User: The target is 2-iminobutanoate/2-iminopropanoate deaminase from Alphaproteobacteria.

Target sequence: MKRISTGSPFEKSLGYSRAIAKGGWCFVSGVTGYDYNTMEMPEGIADQARNCFATIRAVLSEAGFALEDVVRVQYTVVDGVLVQELAPALGEAFGDIRPAATMVIAGLIRPEMLVEIEVTAFKG

Starting antibody Fv, numbered sequentially along each chain: VH: QVQLVQSGAEVKKPGASVKVSCKASGYTFTSHVIHWVRQAPGQGLEWVGWINPYNGFAFYAQKFRGRVTMTRDTSISTAYMELSRLRSDDTAVYYCAREVPGKRKKPGLFDPWGRGTLVTVSS VL: QAVLTQPPSVSGAPGQRVTISCTGSSSNTGDIKIVHWYQQLPGTAPKLLIYEFSKRPSGVPDRFSGSKSGTSASLAITGLQAEDEADYYCQSIEGPFFVAVFGGGTQLTVL

A model of the two together, with the target as the first chain:
């Protein structure tokens, strides 16, 4: 089992990891739209999703996976009116990969967060 | 302009509770995190916690978990902080502050601050 | 837990330059990613002075400036004036829940 970590002390205190790779699977914890290089949050949901996918690609690569290995995705979106604006970013990332997907409308922790994306990858 | 108007000073006995209010105006109340920060006499600033006014989710400093509750009433754009089982060392000025990260700005910027609410805990 | 260390006091004569350091330590050994500065005049609430290390909001005189070097941030005040006598706090954030972390504060005395 390989644990991908951000080094945050909250991983231990809240009992989570950035990602876990085991037995050909990689489970990536939910990612919001912050750009880790600048610590900025884009205004629009599509650019937030593009940042989510950039982070997911980096985490998967560290674990020895690629976005093409993703078989499952969940999207949490704060308001259904944003789904059409979000859609182009989803097609850019997954139009050819087409993992099994769930989308829910639910609140996120902070008000600037419009979307959170979690993925599961498999190489087998 | 953007203002945070806090409730008036309070005097409490040990063991009691206090509820401080923070009424926001001049901006969209539900779009910005509200932080609570306290300052004991002659001391520095101590972070108590924050609340997301959109959904009511709050996160507290470890020191205050179990004694603090943060709430809001979106119909009157007001945030609240309640501290229970008061002790003499809870005597402090309690500030609310708006976080202004904006959608393109970095997080954690406090602007403006309320003028503060003095809570005195004495027997 | 992250700690931001400031000198407890600094002083300067009118017209001089003073600097106040803000150094991260212990819980986070990497670079400080965000630092904001607040001025607190006697008997008043803190007021935003400098944000994101070096940006100055409208209405703050240009004799106030900030900078970053590695694990430290610095506030500089040039042309020191009597009204600058105040407490100065640096502030950062930590972790996925953006916990606020304050420095211990620096009392500036104008001689």
């Amino acid at each position: 089992m390989k644990r991908i970590s951000t080094g945050s002390p909250f991983e231990k205190s809240l009992g989570y990891s950035r990602a876990i790779a085991k037995g050909g699977w990689c489970f990536v914890s939910g990612v919001t739209g912050y750009d880790y290089n600048t610590m900025e949050m884009p205004e629009g949901i599509a650019d937030q999703a593009r940042n989510c996918f950039a982070t997911i690609r980096a985490v998967l690569s560290e674990a020895g996976f690629a976005l093409e290995d993703v078989v499952r995705v969940q999207y949490t979106v704060v308001d259904g009116v944003l789904v059409q604006e979000l859609a182009p970013a989803l097609g850019e990332a997954f139009g050819d990969i087409r993992p099994a997907a769930t989308m829910v409308i639910a609140g996120l922790i902070r008000p600037e967060m419009l979307v959170e994306i979690e993925v599961t990858a498999f190489k087998g | 302009q953007v203002q945070l108007v806090q409730s008036g000073a309070e005097v409490k006995k040990p063991g009691a509770s206090v509820k401080v209010s923070c009424k926001a105006s001049g901006y969209t109340f539900t779009s910005h995190v509200i932080h609570w920060v306290r300052q004991a006499p002659g001391q520095g600033l101590e972070w108590v916690g924050w609340i997301n006014p959109y959904n009511g989710f709050a996160f507290y400093a470890q020191k205050f978990r179990g004694r603090v509750t943060m709430t809001r009433d979106t119909s009157i754009s007001t945030a609240y902080m309640e501290l229970s089982r008061l002790r003499s060392d809870d005597t402090a000025v309690y500030y609310c502050a708006r976080e202004v990260p904006g959608k393109r700005k970095k997080p954690g910027l406090f602007d403006p601050w309320g003028r503060g609410t003095l809570v005195t805990v004495s027997s | 837990q992250a700690v931001l260390t400031q000198p407890p006091s600094v002083s300067g004569a009118p017209g001089q330059r003073v600097t106040i350091s803000c150094t991260g330590s212990s819980s986070n050994t990497g670079d400080i990613k965000i630092v904001h500065w607040y001025q607190q005049l006697p008997g008043t609430a803190p007021k935003l002075l400098i944000y994101e290390f070096s940006k100055r909001p409208s209405g703050v005189p240009d004799r106030f400036s900030g900078s970053k070097s590695g694990t430290s941030a610095s506030l500089a005040i040039t042309g020191l004036q009597a009204e600058d006598e105040a407490d100065y706090y640096c502030q950062s954030i930590e972790g996925p829940f953006f916990v606020a972390v304050f420095g211990g504060g620096t009392q500036l005395t104008v001689l």

Expert: All structures and binding effects described here are computed predictions, not laboratory measurements.

User: What happens with aspartate in place of light Pro96, which rests against target Phe10?

Expert: This is predicted to boost binding, and the candidate becomes the parent for further substitutions. Aspartate hydrogen-bonds to target Tyr16 and forms a salt bridge with Arg18, polar pairings that proline's side chain cannot make. They probably outweigh a lost backbone hydrogen bond between heavy Arg104 and target Met41.

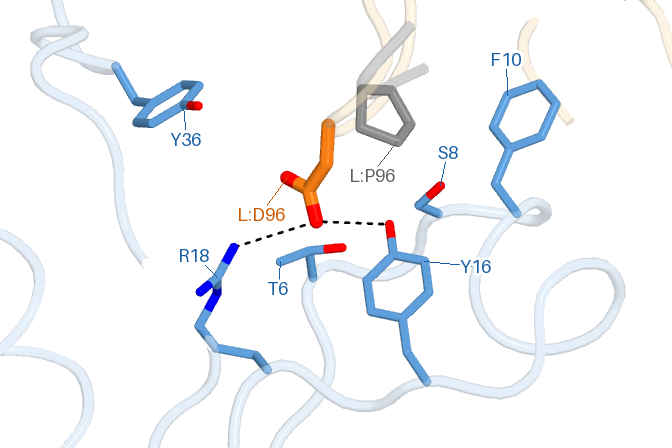
Aspartate (orange) replaces light Pro96 (gray), with target residues including Phe10, Tyr16 and Arg18 in blue. These views use one predicted model apiece and draw its polar contacts as dashes; the text goes by what most predictions agree on, which may be fewer bonds.

User: What about lysine in place of heavy Arg104, now without steady contact, plus leucine in place of light Phe98, which touches target Tyr34, Tyr36, Met39 and Arg110?

Expert: The pair is predicted to be beneficial, and both join the parent. Lysine lies against target Glu40 and restores the backbone bond to Met41, while the smaller leucine keeps Tyr34 and Arg110. A better-seated heavy loop may explain the gain, but neither substitution can be credited alone.

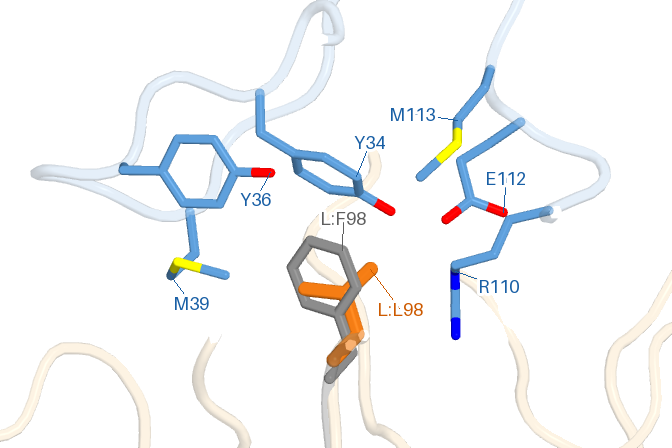
Leucine replaces light Phe98 near target Tyr34, Tyr36, Met39 and Arg110.

User: And tryptophan in place of heavy Phe59, which sits against target Phe10 and Leu14?

Expert: It is predicted to diminish binding, so the parent stands. Tryptophan keeps only target Leu14, and light Asp96 loses its salt bridge. The larger ring may fit this hydrophobic patch poorly.

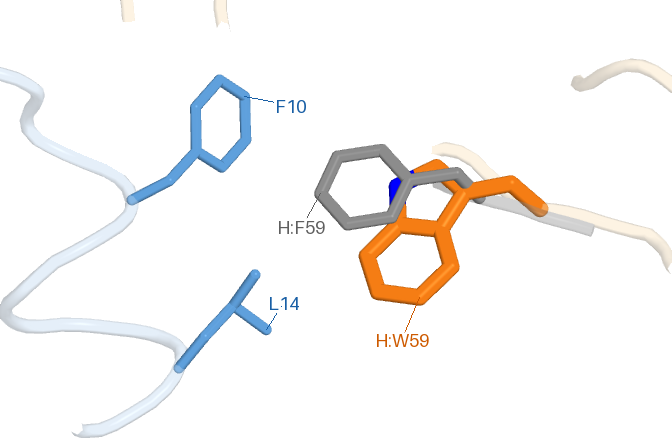
Tryptophan replaces heavy Phe59 beside target Phe10 and Leu14.

User: How about aspartate in place of heavy Phe59, on that same patch?

Expert: That is predicted to be deleterious, and phenylalanine stays. Aspartate hardly reaches target Phe10 and Leu14, and is probably too short and polar to cover them.

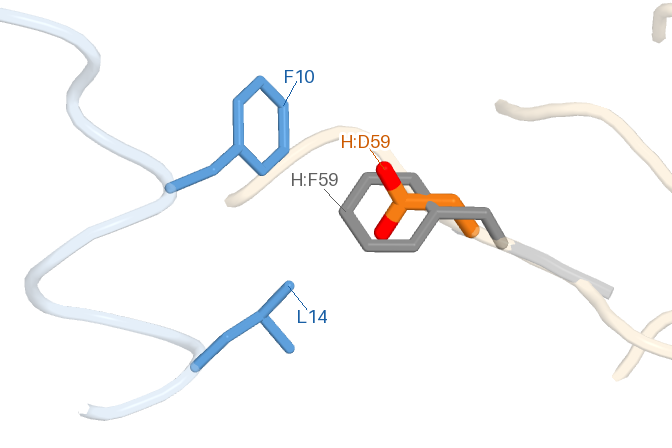
Aspartate replaces heavy Phe59 beside target Phe10 and Leu14.

User: What does alanine do in place of heavy Glu99, which forms a salt bridge with target Arg110 but lies near the like-charged Glu112?

Expert: It is predicted to diminish binding sharply and is dropped. Alanine makes no lasting contact, and heavy Lys104 loses its backbone bond. The salt bridge apparently matters more than any relief from repulsion.

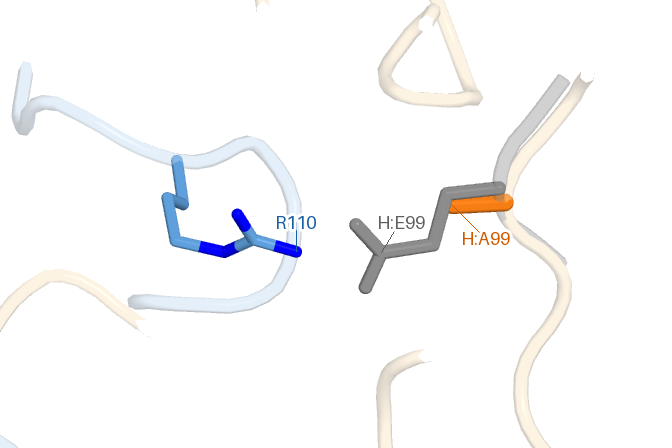
Alanine replaces heavy Glu99 near target Arg110.

User: Heavy Asn52 hydrogen-bonds to the backbone of target Ile109 and touches both that residue and Pro111. What about valine in its place?

Expert: Valine is predicted to be strongly deleterious, so asparagine remains. Only the contact with target Pro111 survives at this position. The likely cause is that valine's side chain cannot hydrogen-bond to the target's backbone.

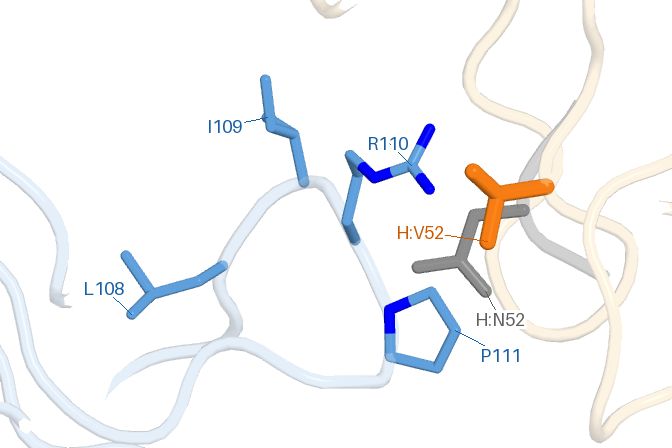
Valine replaces heavy Asn52 near target Ile109 and Pro111.

User: Suppose a candidate has serine in place of heavy Trp50, which covers target Ile109 and Arg110, and leucine in place of heavy Pro107, which meets target Tyr34 and Met39?

Expert: Together they are predicted to diminish binding greatly, and neither is kept. Serine has no stable contact, leucine retains only target Tyr34, and the backbone bond of heavy Lys104 disappears. Losing the broad ring, proline's rigidity or both could be responsible.

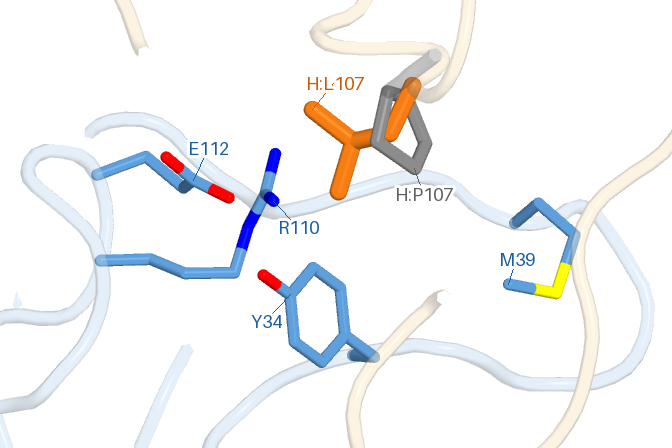
Leucine replaces heavy Pro107 near target Tyr34 and Met39.

User: What of glutamate in place of heavy Val33, which touches target Pro111, with glycine in place of heavy Phe57, which touches target Ile109?

Expert: This candidate is predicted to be strongly deleterious, leaving the parent unchanged. Glutamate keeps target Pro111 and gains a salt bridge to Arg110, but sits near Glu112, while glycine loses Ile109. Charge repulsion or lost hydrophobic cover may outweigh the new bridge, though the two effects cannot be separated.

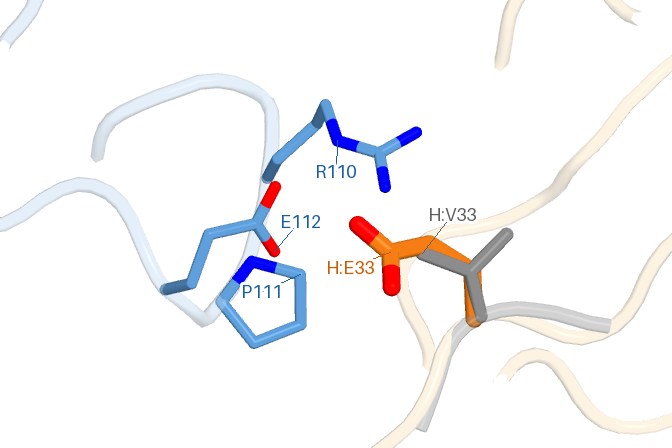
Glutamate replaces heavy Val33 near target Arg110, Pro111 and Glu112.

User: And isoleucine in place of heavy Leu109, which has no steady contact with the target?

Expert: It is predicted to boost binding and enters the parent. Isoleucine makes no steady contact either, so the contacts do not explain the gain.

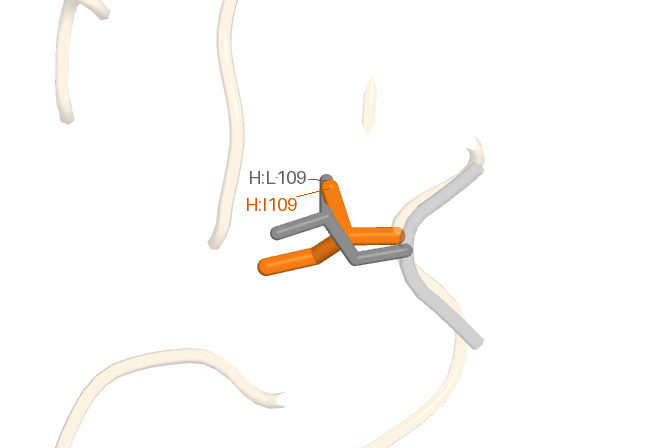
Isoleucine replaces heavy Leu109, with no target residue close enough to show.

User: What about leucine in place of heavy Glu99, the salt-bridge partner of target Arg110?

Expert: Leucine is predicted to be severely deleterious and is discarded. The modelled pose is too uncertain for new contacts to be described. Plausibly, a nonpolar side chain leaves the arginine's charge unpaired.

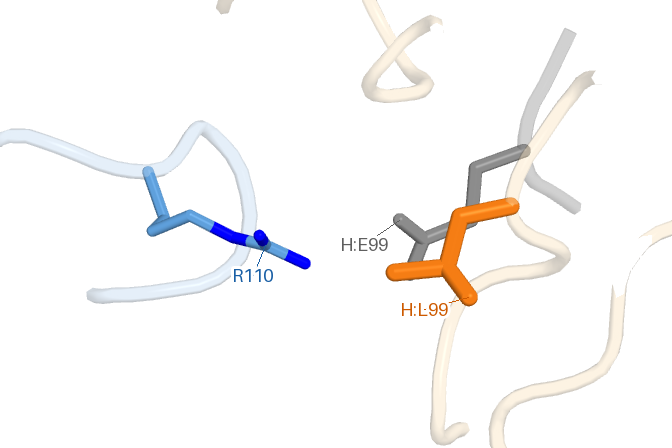
Leucine replaces heavy Glu99 near target Arg110.

User: How does glycine fare in place of light Ser27, which makes no lasting target contact?

Expert: It is predicted to be neutral, and the parent keeps serine. Glycine does not engage the target either, which may be why little changes.

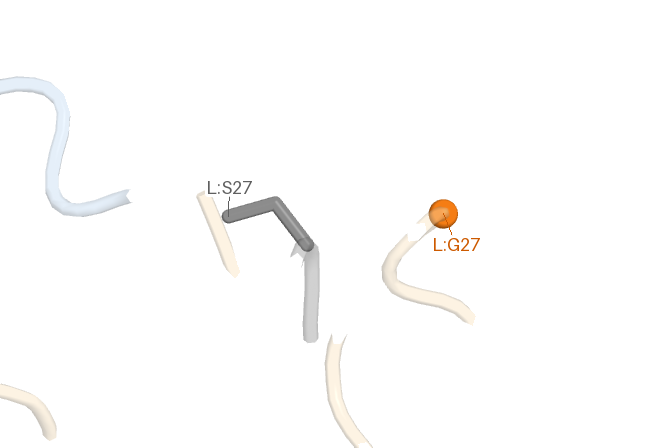
Glycine replaces light Ser27, with the old binder overlaid on the new pose and no target residue close enough to show.

User: Heavy Asn55 hydrogen-bonds to the backbone of target Leu108, and heavy Phe57 leans on target Ile109. What about tryptophan in place of the asparagine and methionine in place of the phenylalanine?

Expert: The combination is predicted to diminish binding and is not adopted. Tryptophan keeps the backbone bond and adds contact with target Gly107, while methionine still meets Ile109. These contacts do not account for the decline, and neither substitution can be singled out.

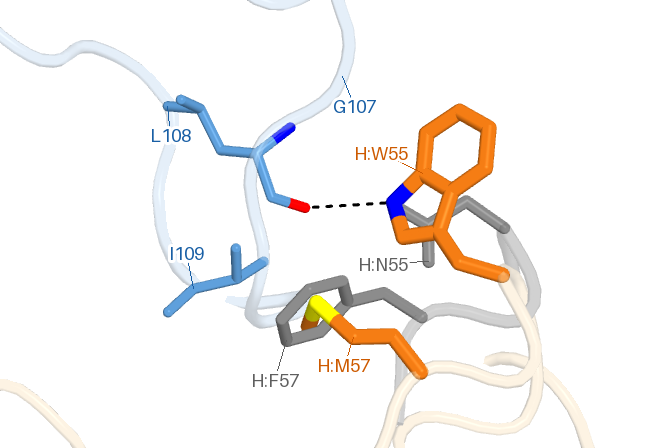
Tryptophan and methionine replace heavy Asn55 and Phe57 near target Gly107, Leu108 and Ile109.

User: What happens with valine in place of heavy Trp50, over target Ile109 and Arg110?

Expert: This is predicted to be strongly deleterious, so tryptophan stays. Valine holds neither contact, light Phe97 shifts its contacts, and light Asp96 loses its salt bridge. Like serine earlier, valine seems too small to span this surface, and here no second substitution clouds the result.

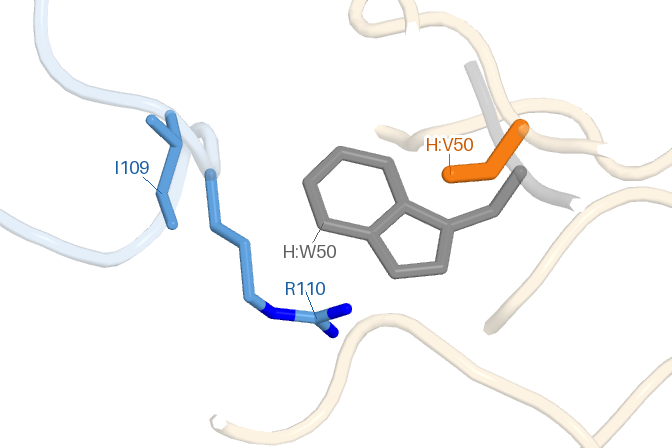
Valine replaces heavy Trp50 near target Ile109 and Arg110.

User: With heavy Ile109 now in the parent, what about tryptophan in place of heavy Phe59, still against target Phe10 and Leu14?

Expert: Again it is predicted to diminish binding and is left out. This time tryptophan touches both residues, while light Asn28 loses target Gly7. Losing target Phe10 therefore cannot explain both results. The extra bulk may instead disturb the light chain, which loses contact in both candidates.

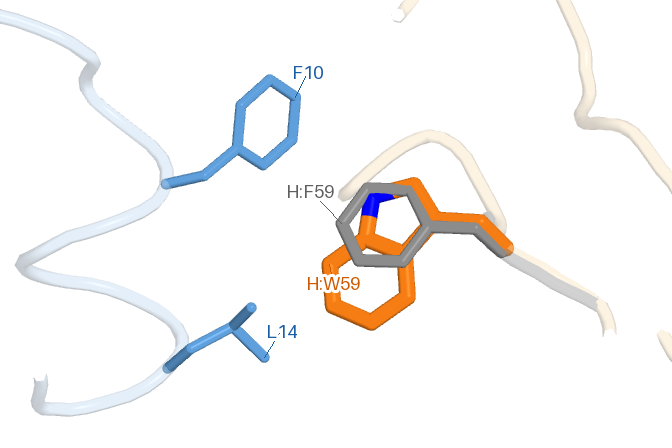
Tryptophan replaces heavy Phe59 next to target Phe10 and Leu14.

User: And glutamine in place of heavy Glu99, which pairs with target Arg110, plus asparagine in place of light Ser27, which has no steady contact?

Expert: The pair is predicted to diminish binding sharply, and neither is retained. Glutamine hydrogen-bonds to target Arg110 without a salt bridge, asparagine makes no lasting contact, and heavy Lys104 loses its backbone bond. The missing charge is a plausible cause given the alanine and leucine results, although this candidate does not isolate it.

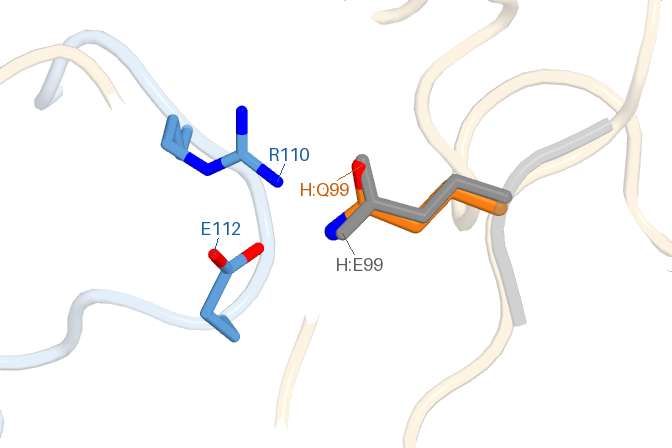
Glutamine replaces heavy Glu99 near target Arg110 and Glu112.

User: Which design is best overall?

Expert: It is the parent carrying light Asp96, light Leu98, heavy Lys104 and heavy Ile109. Together these are predicted to boost binding greatly over the start, with a confidently modelled interface.

Its sequence: VH: QVQLVQSGAEVKKPGASVKVSCKASGYTFTSHVIHWVRQAPGQGLEWVGWINPYNGFAFYAQKFRGRVTMTRDTSISTAYMELSRLRSDDTAVYYCAREVPGKKKKPGIFDPWGRGTLVTVSS VL: QAVLTQPPSVSGAPGQRVTISCTGSSSNTGDIKIVHWYQQLPGTAPKLLIYEFSKRPSGVPDRFSGSKSGTSASLAITGLQAEDEADYYCQSIEGDFLVAVFGGGTQLTVL

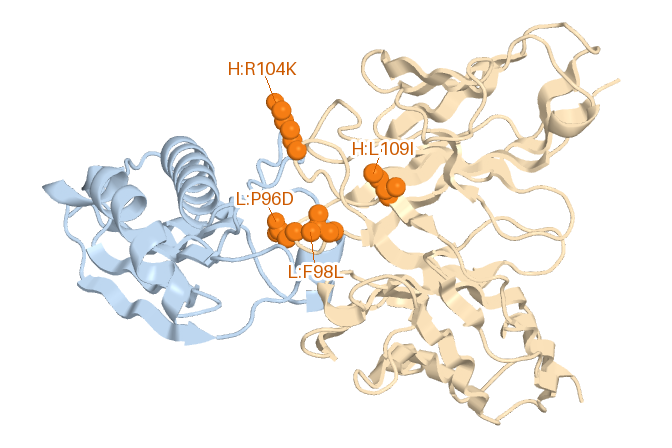
The whole complex shows the target in pale blue, the binder in pale orange and the substituted side chains as orange spheres.

User: What does this target want from a binder?

Expert: The predictions favor acidic partners for the target's interface arginines: heavy Glu99 for Arg110, and light Asp96 for Arg18 and nearby Tyr16. Around target Ile109, they favor the broad ring of heavy Trp50 and a side chain that hydrogen-bonds to backbone, as heavy Asn52 does. On target Phe10 and Leu14, heavy Phe59 is preferred to a larger ring or an acid.

Support for heavy Val33, Asn55, Phe57, Lys104 and Pro107 and for light Leu98 is less direct, because it comes from paired substitutions. Heavy Ile109 suggests that positions without target contact also deserve attention.

The predictions argue against removing the charge at heavy 99, shrinking heavy 50 or making heavy 52 nonpolar. They also caution against assuming that an added contact, even a salt bridge, makes a better candidate.